# Reading a minibinder interface on a bacterial S9 peptidase

The target is a bacterial S9 family peptidase, possibly a single domain of it. Its site combines strands, neighbouring loops and a helix near the start of the chain.

Target sequence: MNARWISILGLLGGIIGLNASGQETSAPFHPIALWESNASKGVLLVAPGEMLIIDSKGDKYGKVHAKEPVYGATISPDGKKLVYITATGLWLAKLESGANYLVSSGVCGFFHWNVDGLSFLFSVDERGKDAPSSVSSIKFFWADGDGKNLKQVYP

Starting minibinder, 94 residues: MREFLEALRRLARELGSEQLEDHLRWLERLEEAIEALRPFMRDVRYSFDEERNELTIVLTDRDGNEYEGTISFSERETDGERYILFRYDIRRRR

Structure prediction before any mutation:
């Protein structure tokens, strides 16, 4: 952990109302850092729906707000796009333009950017959206790097 | 994968962490997605290194190519602030 991560975490504790002594209270906001190996940037989940994109030096590179709690998030290889998952589905945000839109509704479990960032693979279980059924409906899709032109690849 | 998720559930209860509970929900869904791939694979295996808090998932496709995914977590504390660091990796193993 470099010194700038330390500074960011300390600042967040003061901003989001954590006890100045660092003592844990009934306020359950413990930041989570998500970092893919060899990635130049990571994602820091700092509050419900609040994501900071940080580089290896701890510098803030961007911020994305989601309308609901974020389950997981992954920054694209070039650092310009963020995919995140909520109860509603899989979303894509573009840091430069501020675009932030739903790619697919449903329960998403798998996600992986292609190494060139021009496509990604993800899964969705549409059962949780429109059909409260015990029957699995998990599908895997390829999407282009903007989360469009989906192609079902499993089954 | 059960042992890995149980370790995280214990940590989430200890910390009272809403963000960790949300991430756990995603990890449970990831397991379901991996299991949905099993009919299309030659093999799917899980292993858990309790000392490193590291889950390894190995997928072998029908052509015999192996892909390895790892997920590890560690508790960190800086200036009295506690947080959880998750590290993810995916690579072709062969």
């Amino acid at each position: 952990m470099n010194a700038r991560w330390i500074s960011i975490l300390g600042l967040l504790g003061g901003i989001i109302g954590l006890n100045a002594s660092g003592q844990e209270t009934s306020a359950p906001f413990h930041p989570i850092a998500l970092w893919e190996s060899n990635a130049s940037k990571g994602v820091l989940l700092v509050a419900p729906g609040e994501m900071l994109i940080i580089d290896s030096k701890g510098d803030k590179y961007g911020k994305v707000h989601a309308k609901e709690p974020v389950y997981g998030a992954t920054i694209s290889p070039d650092g310009k796009k963020l995919v995140y998952i909520t109860a509603t589905g899989l979303w894509l945000a573009k840091l430069e333009s501020g675009a932030n839109y739903l790619v697919s509704s449903g329960v998403c479990g798998f996600f992986h950017w292609n190494v060139d960032g021009l496509s990604f693979l993800f899964s969705v279980d549409e059962r949780g959206k429109d059909a409260p059924s015990s029957v699995s409906s998990i599908k895997f899709f390829w999407a282009d790097g903007d989360g469009k032109n989906l192609k079902q690849v499993y089954p | 994968m059960r042992e890995f998720l149980e370790a995280l559930r214990r940590l989430a209860r200890e910390l009272g962490s809403e963000q960790l509970e949300d991430h756990l929900r995603w990890l449970e869904r990831l397991e379901e997605a991996i299991e949905a791939l099993r009919p299309f694979m030659r093999d799917v295996r899980y292993s858990f290194d309790e000392e490193r808090n590291e889950l390894t998932i190995v997928l072998t496709d029908r052509d015999g190519n192996e892909y390895e995914g790892t997920i590890s977590f560690s508790e960190r504390e800086t200036d009295g602030e506690r947080y959880i660091l998750f590290r993810y990796d995916i690579r072709r193993r062969r």

Every structure and binding outcome here is predicted, and none is measured.

At the start, the binder's second helix lies across target Tyr71, Gly109 and Phe140, while its fourth strand pairs with the target backbone from Pro31 to Ser37. Each candidate edits the incumbent, the best binder so far, and its edits carry forward only if it takes that place.

## 1. Arg29 to Met, Leu30 to Thr

Is this pair worth pursuing for binding? Not by the prediction, which is about unchanged.

On the second helix, Met29 keeps arginine's contact with target Val107 and adds Tyr71. Thr30 trades leucine's packing against target Gly109 and Phe110 for hydrogen bonds to the Gly109 backbone. The gains and losses may cancel.

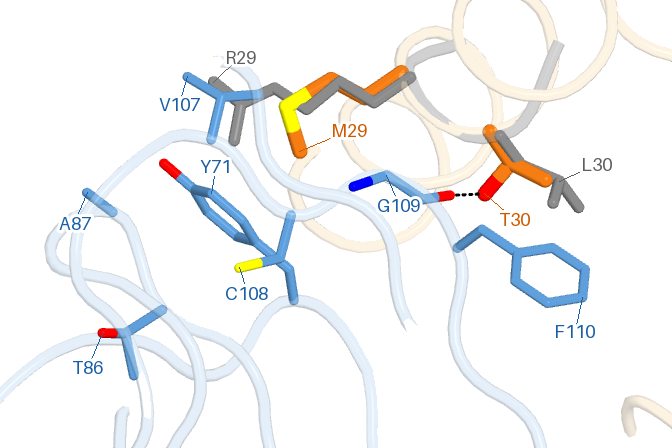
Arg29 to Met and Leu30 to Thr near target Tyr71, Val107 and Gly109, with old side chains gray, new ones orange and target residues blue. These views use one predicted model apiece and draw its polar contacts as dashes; the discussion ignores those that don't recur across predictions.

## 2. Gln19 to Glu, Arg82 to Tyr

Is this candidate expected to bind less well than the incumbent? No, comparable binding is predicted.

In the second helix, Gln19 rests against target Phe29 and Ile32, whereas glutamate only grazes the surface. On the fourth strand, Tyr82 keeps contact with target His30 but gives up arginine's salt bridge to target Glu24, which therefore seems dispensable.

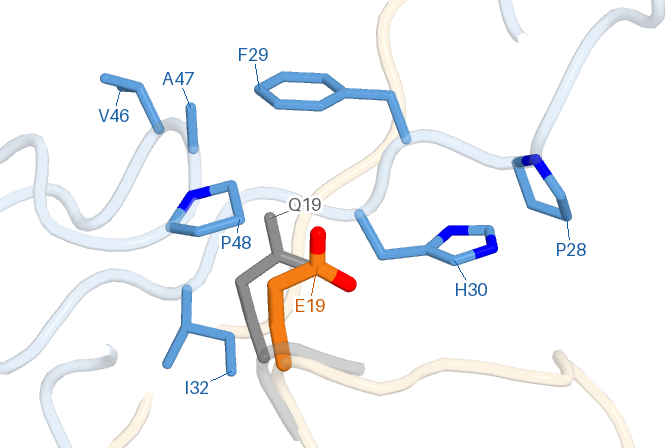
Gln19 to Glu beside target Phe29, His30 and Ile32.

## 3. Ser17 to Thr, Tyr88 to Phe

Does this candidate lose modelled affinity? No, it gains predicted affinity and becomes the incumbent.

Loop residue Thr17 settles against target His30, which serine only skims. On the fourth strand, Phe88 keeps the backbone pairing and adds packing with target Leu34 and Trp35. An added methyl and a removed hydroxyl could both improve nonpolar contact, but the pose also shifts, and neither edit can take the credit alone.

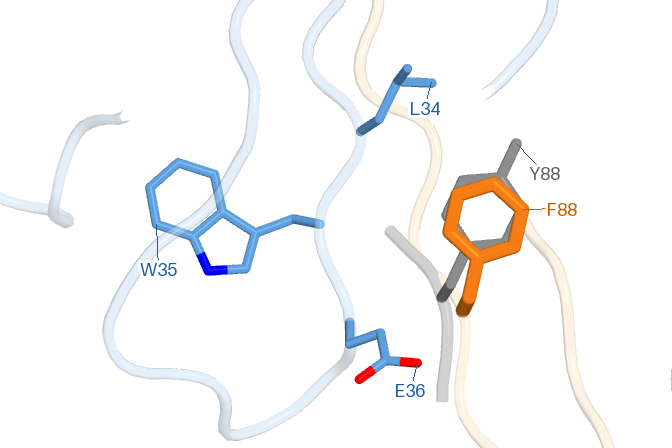
Tyr88 to Phe beside target Leu34, Trp35 and Glu36.

## 4. Glu32 to Gln, Ile34 to Trp

Which way do these edits shift affinity? Downward; it is predicted to drop.

Helix position 32 stays at the fringe of the interface. Trp34 meets target Phe110 more fully than isoleucine does, but binder Ala33 loses contact with target Gly109. The bulky ring may disturb how the helix sits.

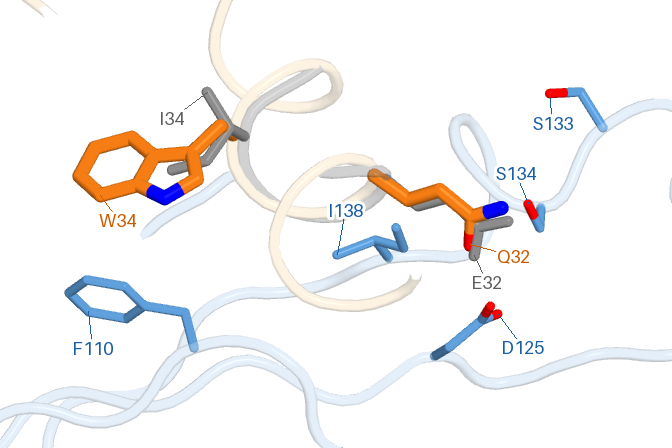
Glu32 to Gln and Ile34 to Trp near target Phe110, Ser133 and Ile138.

## 5. Ala33 to Val, Tyr83 to Ile

Is this candidate worth pursuing? No, it is predicted to bind worse.

Val33 extends alanine's contact with target Gly109 to Ser123, Ile138 and Phe140. On the fourth strand, Ile83 keeps target Pro31 and gains Leu9, but loses tyrosine's contacts with target Trp5 and Ala33. Crowding under the helix or the missing ring could be responsible.

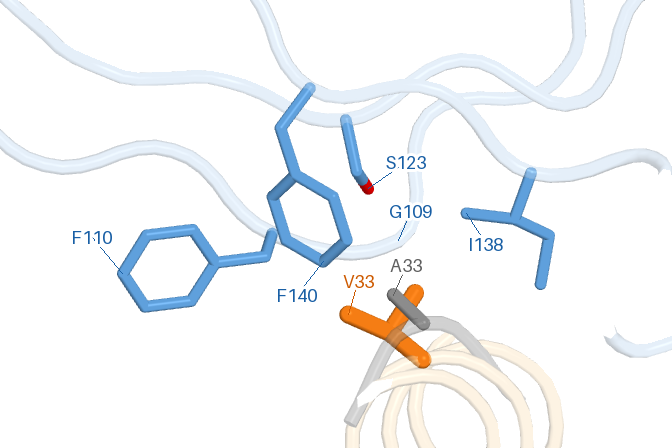
Ala33 to Val among target Gly109, Ser123, Ile138 and Phe140.

## 6. Arg29 to Lys, Leu85 to Ile

Should we expect this pair to bind less well than the incumbent? No, similar binding is expected.

Lys29 stays against target Val107 and adds a hydrogen bond to Ser133. Strand residue Ile85 keeps target Ala33 and reaches Trp5. Both edits preserve chemical character, and small losses elsewhere may offset the gains.

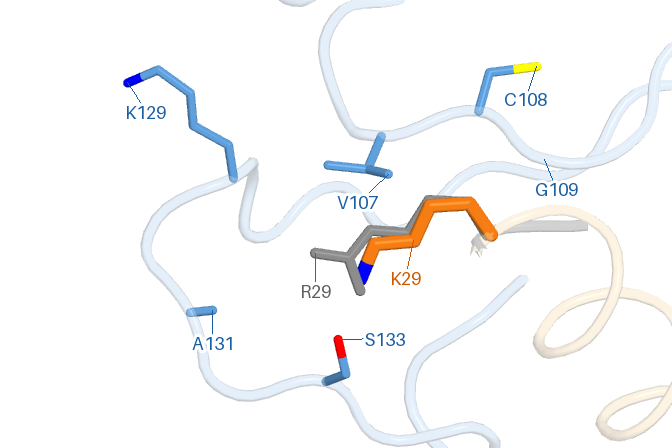
Arg29 to Lys near target Val107 and Ser133.

## 7. Ile84 to Pro, Phe88 to Tyr

Do these edits cost any computed affinity? Yes, the predicted loss is large.

Binder Ile84 makes backbone hydrogen bonds with target Pro31 and Ala33. Proline has no amide hydrogen to donate, and the bond to Pro31 disappears. Tyr88 keeps its backbone pairing but loses phenylalanine's packing, and the pose shifts. A disrupted strand is a plausible cause, though both edits may contribute.

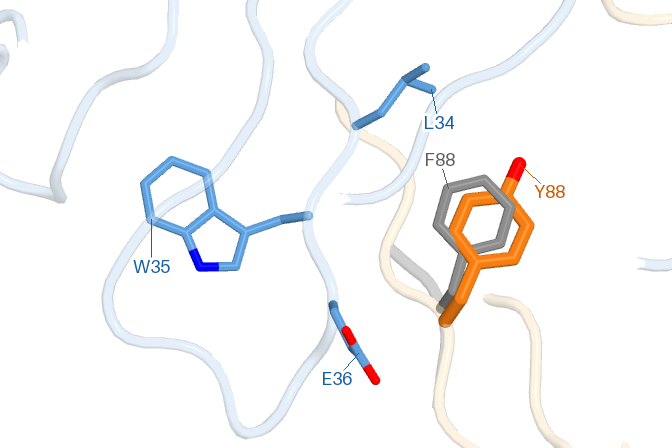
Phe88 to Tyr beside target Leu34, Trp35 and Glu36.

## 8. Thr78 to Glu, Glu81 to Ile

In which direction does this pair move affinity? Upward, the prediction says, and the candidate becomes the incumbent.

On the third strand, position 78 touches target Trp5 before and after. On the fourth, Glu81 meets only target Leu9, while isoleucine nestles among Trp5, Ile8, Leu9 and Leu12. This greasy helix face probably suits a hydrocarbon better than a charge, although the edits are not tested apart.

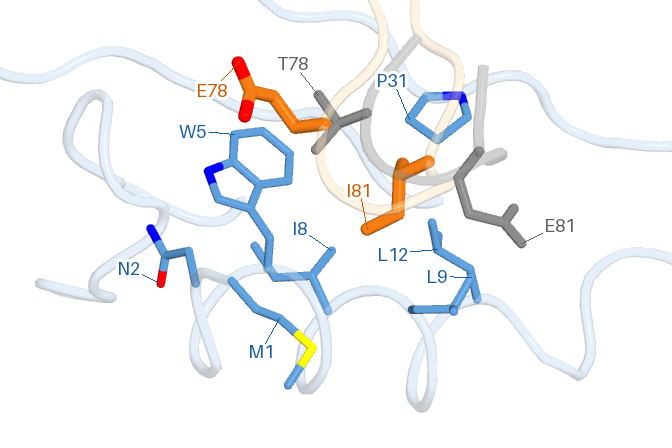
Glu81 to Ile and Thr78 to Glu near target Trp5, Ile8, Leu9 and Leu12.

## 9. Leu30 to Met, Glu32 to Leu

Are these edits worth pursuing? Not for binding, which is computed to stay about level.

Met30 keeps target Gly109 but loses Phe110. Leu32 replaces a hydrogen bond to target Ser133 with simple packing. This stretch of the helix appears fairly tolerant.

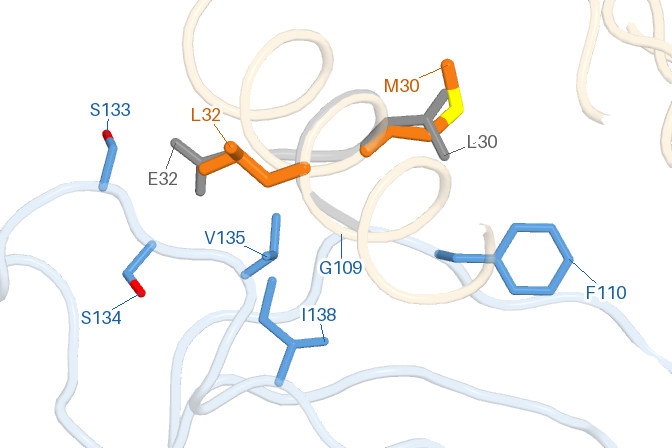
Glu32 to Leu and Leu30 to Met near target Gly109, Phe110 and Ser133.

## 10. Asp22 to Asn, Phe86 to Tyr

Would this candidate be expected to bind less well? Yes, weaker binding is predicted.

Helix position 22 still touches target Tyr71, and strand position 86 keeps its backbone bonds and its packing with target Ile32 and Leu34. The contacts do not explain the drop, though a hydroxyl may be costly among such nonpolar neighbours.

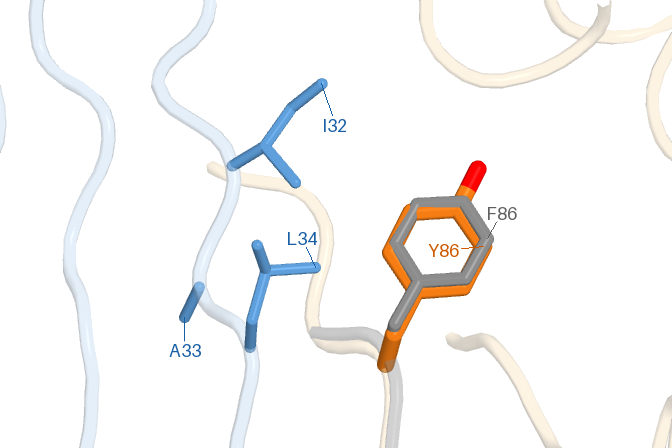
Phe86 to Tyr beside target Ile32, Ala33 and Leu34.

## 11. Leu37 to Lys, Tyr83 to Gln

Does this pair lose modelled affinity? Yes, predicted binding falls sharply, and no reliable bound arrangement emerges.

In the incumbent, helix residue Leu37 lies against target Phe140 and Tyr154, and binder Tyr83 against target Trp5, Pro31 and Ala33. The new contacts are unknown, but charged and polar replacements plausibly undermine these hydrophobic patches.

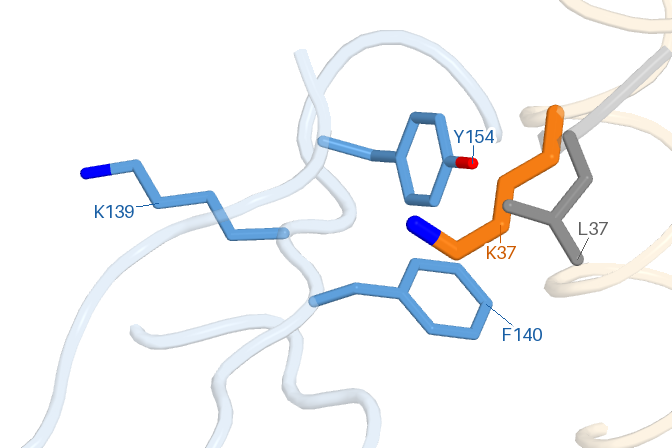
Leu37 to Lys, laid onto the incumbent's pose, near target Phe140 and Tyr154.

## 12. Glu32 to Asp, Ala36 to Pro

Where does affinity go with these edits? Steeply down, according to the prediction.

The shorter Asp32 loses the hydrogen bond to target Ser133. Pro36 keeps alanine's contact with target Ile138 but not Val135. Proline may distort the helix, which would fit losses on either side: binder Trp26 leaves target Gly109, and binder Leu37 leaves target Tyr154.

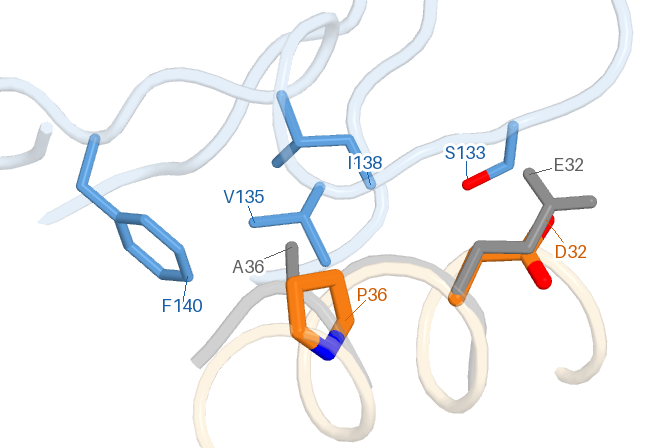
Ala36 to Pro and Glu32 to Asp near target Ser133, Val135 and Ile138.

## 13. Gln19 to Ser, Phe40 to Met

Does this candidate merit pursuit? Not for binding; the prediction hardly changes.

Ser19 preserves glutamine's contacts with target Phe29 and His30, including the hydrogen bond to the latter's backbone. At the helix's far end, Met40 keeps target Tyr154 but loses Pro155. Both seem adequate substitutes.

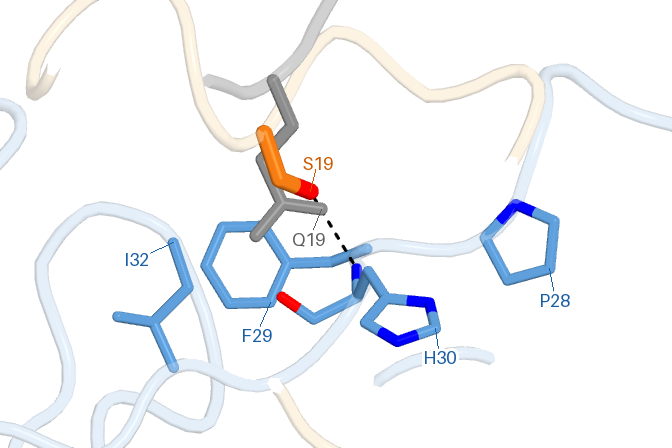
Gln19 to Ser beside target Phe29 and His30.

## 14. Met41 to Phe, Glu78 to His

Is this pair expected to bind less well than the incumbent? Yes, far weaker binding is predicted.

Loop residue Met41 grazes target Tyr154, but phenylalanine lands on Trp5. Binder position 78 moves from target Trp5 to Lys57 and Gly58. The binder has shifted, losing helix contacts with target Tyr71 and Gly109, so the new contacts probably reflect a poorer placement.

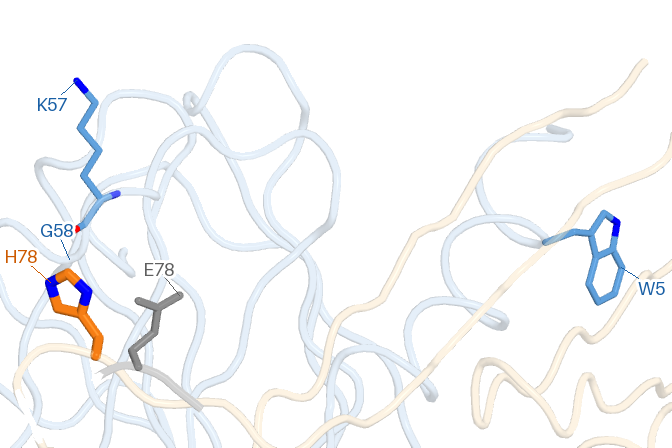
Glu78 to His with target Trp5, Lys57 and Gly58.

## 15. Asp22 to Phe, Ile84 to Leu

Is predicted affinity lost with these edits? Yes, modelled affinity falls.

Phe22 keeps target Tyr71 and adds Pro69, while Leu84 retains the backbone pairing. The contacts offer no clear explanation. Possibly β-branched isoleucine supports the strand better, or aspartate is preferred at position 22.

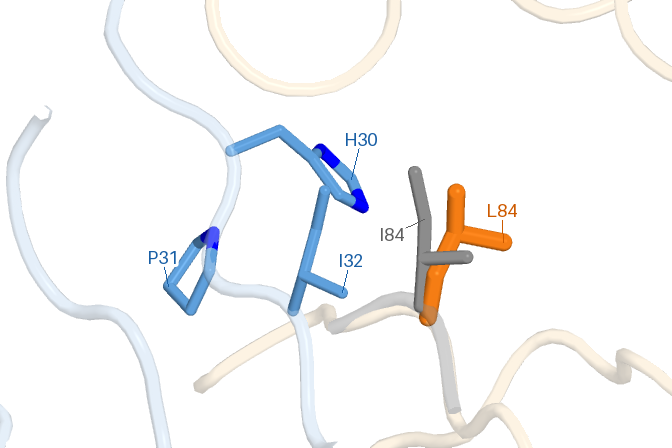
Ile84 to Leu beside target His30, Pro31 and Ile32.

## 16. Thr17 to Val, Tyr83 to Glu

Which way does this pair push affinity? Downward, by a large predicted margin.

Val17 still touches target His30. Glu83 keeps target Trp5 but loses Pro31 and Ala33, and binder Glu78, Asp79 and Ile81 all part from that tryptophan. A charge in place of the ring probably unsettles the whole patch.

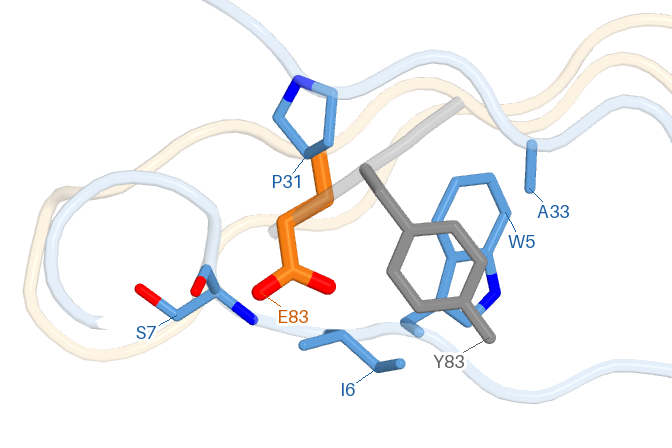
Tyr83 to Glu near target Trp5, Pro31 and Ala33.

## The resulting design

Candidate 8 is the best overall and is predicted to bind far better than the start. It carries Ser17 to Thr, Thr78 to Glu, Glu81 to Ile and Tyr88 to Phe, and its interface is modelled with confidence.

Final sequence: MREFLEALRRLARELGTEQLEDHLRWLERLEEAIEALRPFMRDVRYSFDEERNELTIVLTDRDGNEYEGTISFSEREEDGIRYILFRFDIRRRR

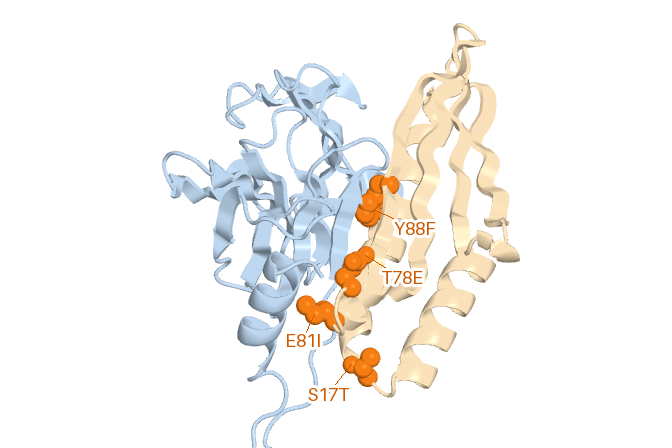
The final complex, with the target pale blue, the binder pale orange and side chains that differ from the start as orange spheres.

## What this target wants

The predictions favor a strand whose backbone, at binder positions 84, 86 and 88, pairs with target Pro31 through Ser37. They favor isoleucine at 84 and phenylalanine at 86 and 88, with both rings against target Leu34. Nearby, a hydrophobic binder residue at 81 and an aromatic one at 83 cover the patch around target Trp5.

They also favor an unbroken second helix. Binder Trp26 lies against target Tyr71 and Gly109, small alanines occupy binder positions 33 and 36, and nonpolar side chains at 37 and 40 meet target Tyr154. Binder positions 19, 29, 30, 32, 82 and 85 tolerate some variation.

Because edits come in pairs, lessons about single residues remain inferences. Within that limit, the predictions argue against proline in the contacting helix or strand, extra bulk at binder positions 33 and 34, and charged or strongly polar side chains at 37 and 83.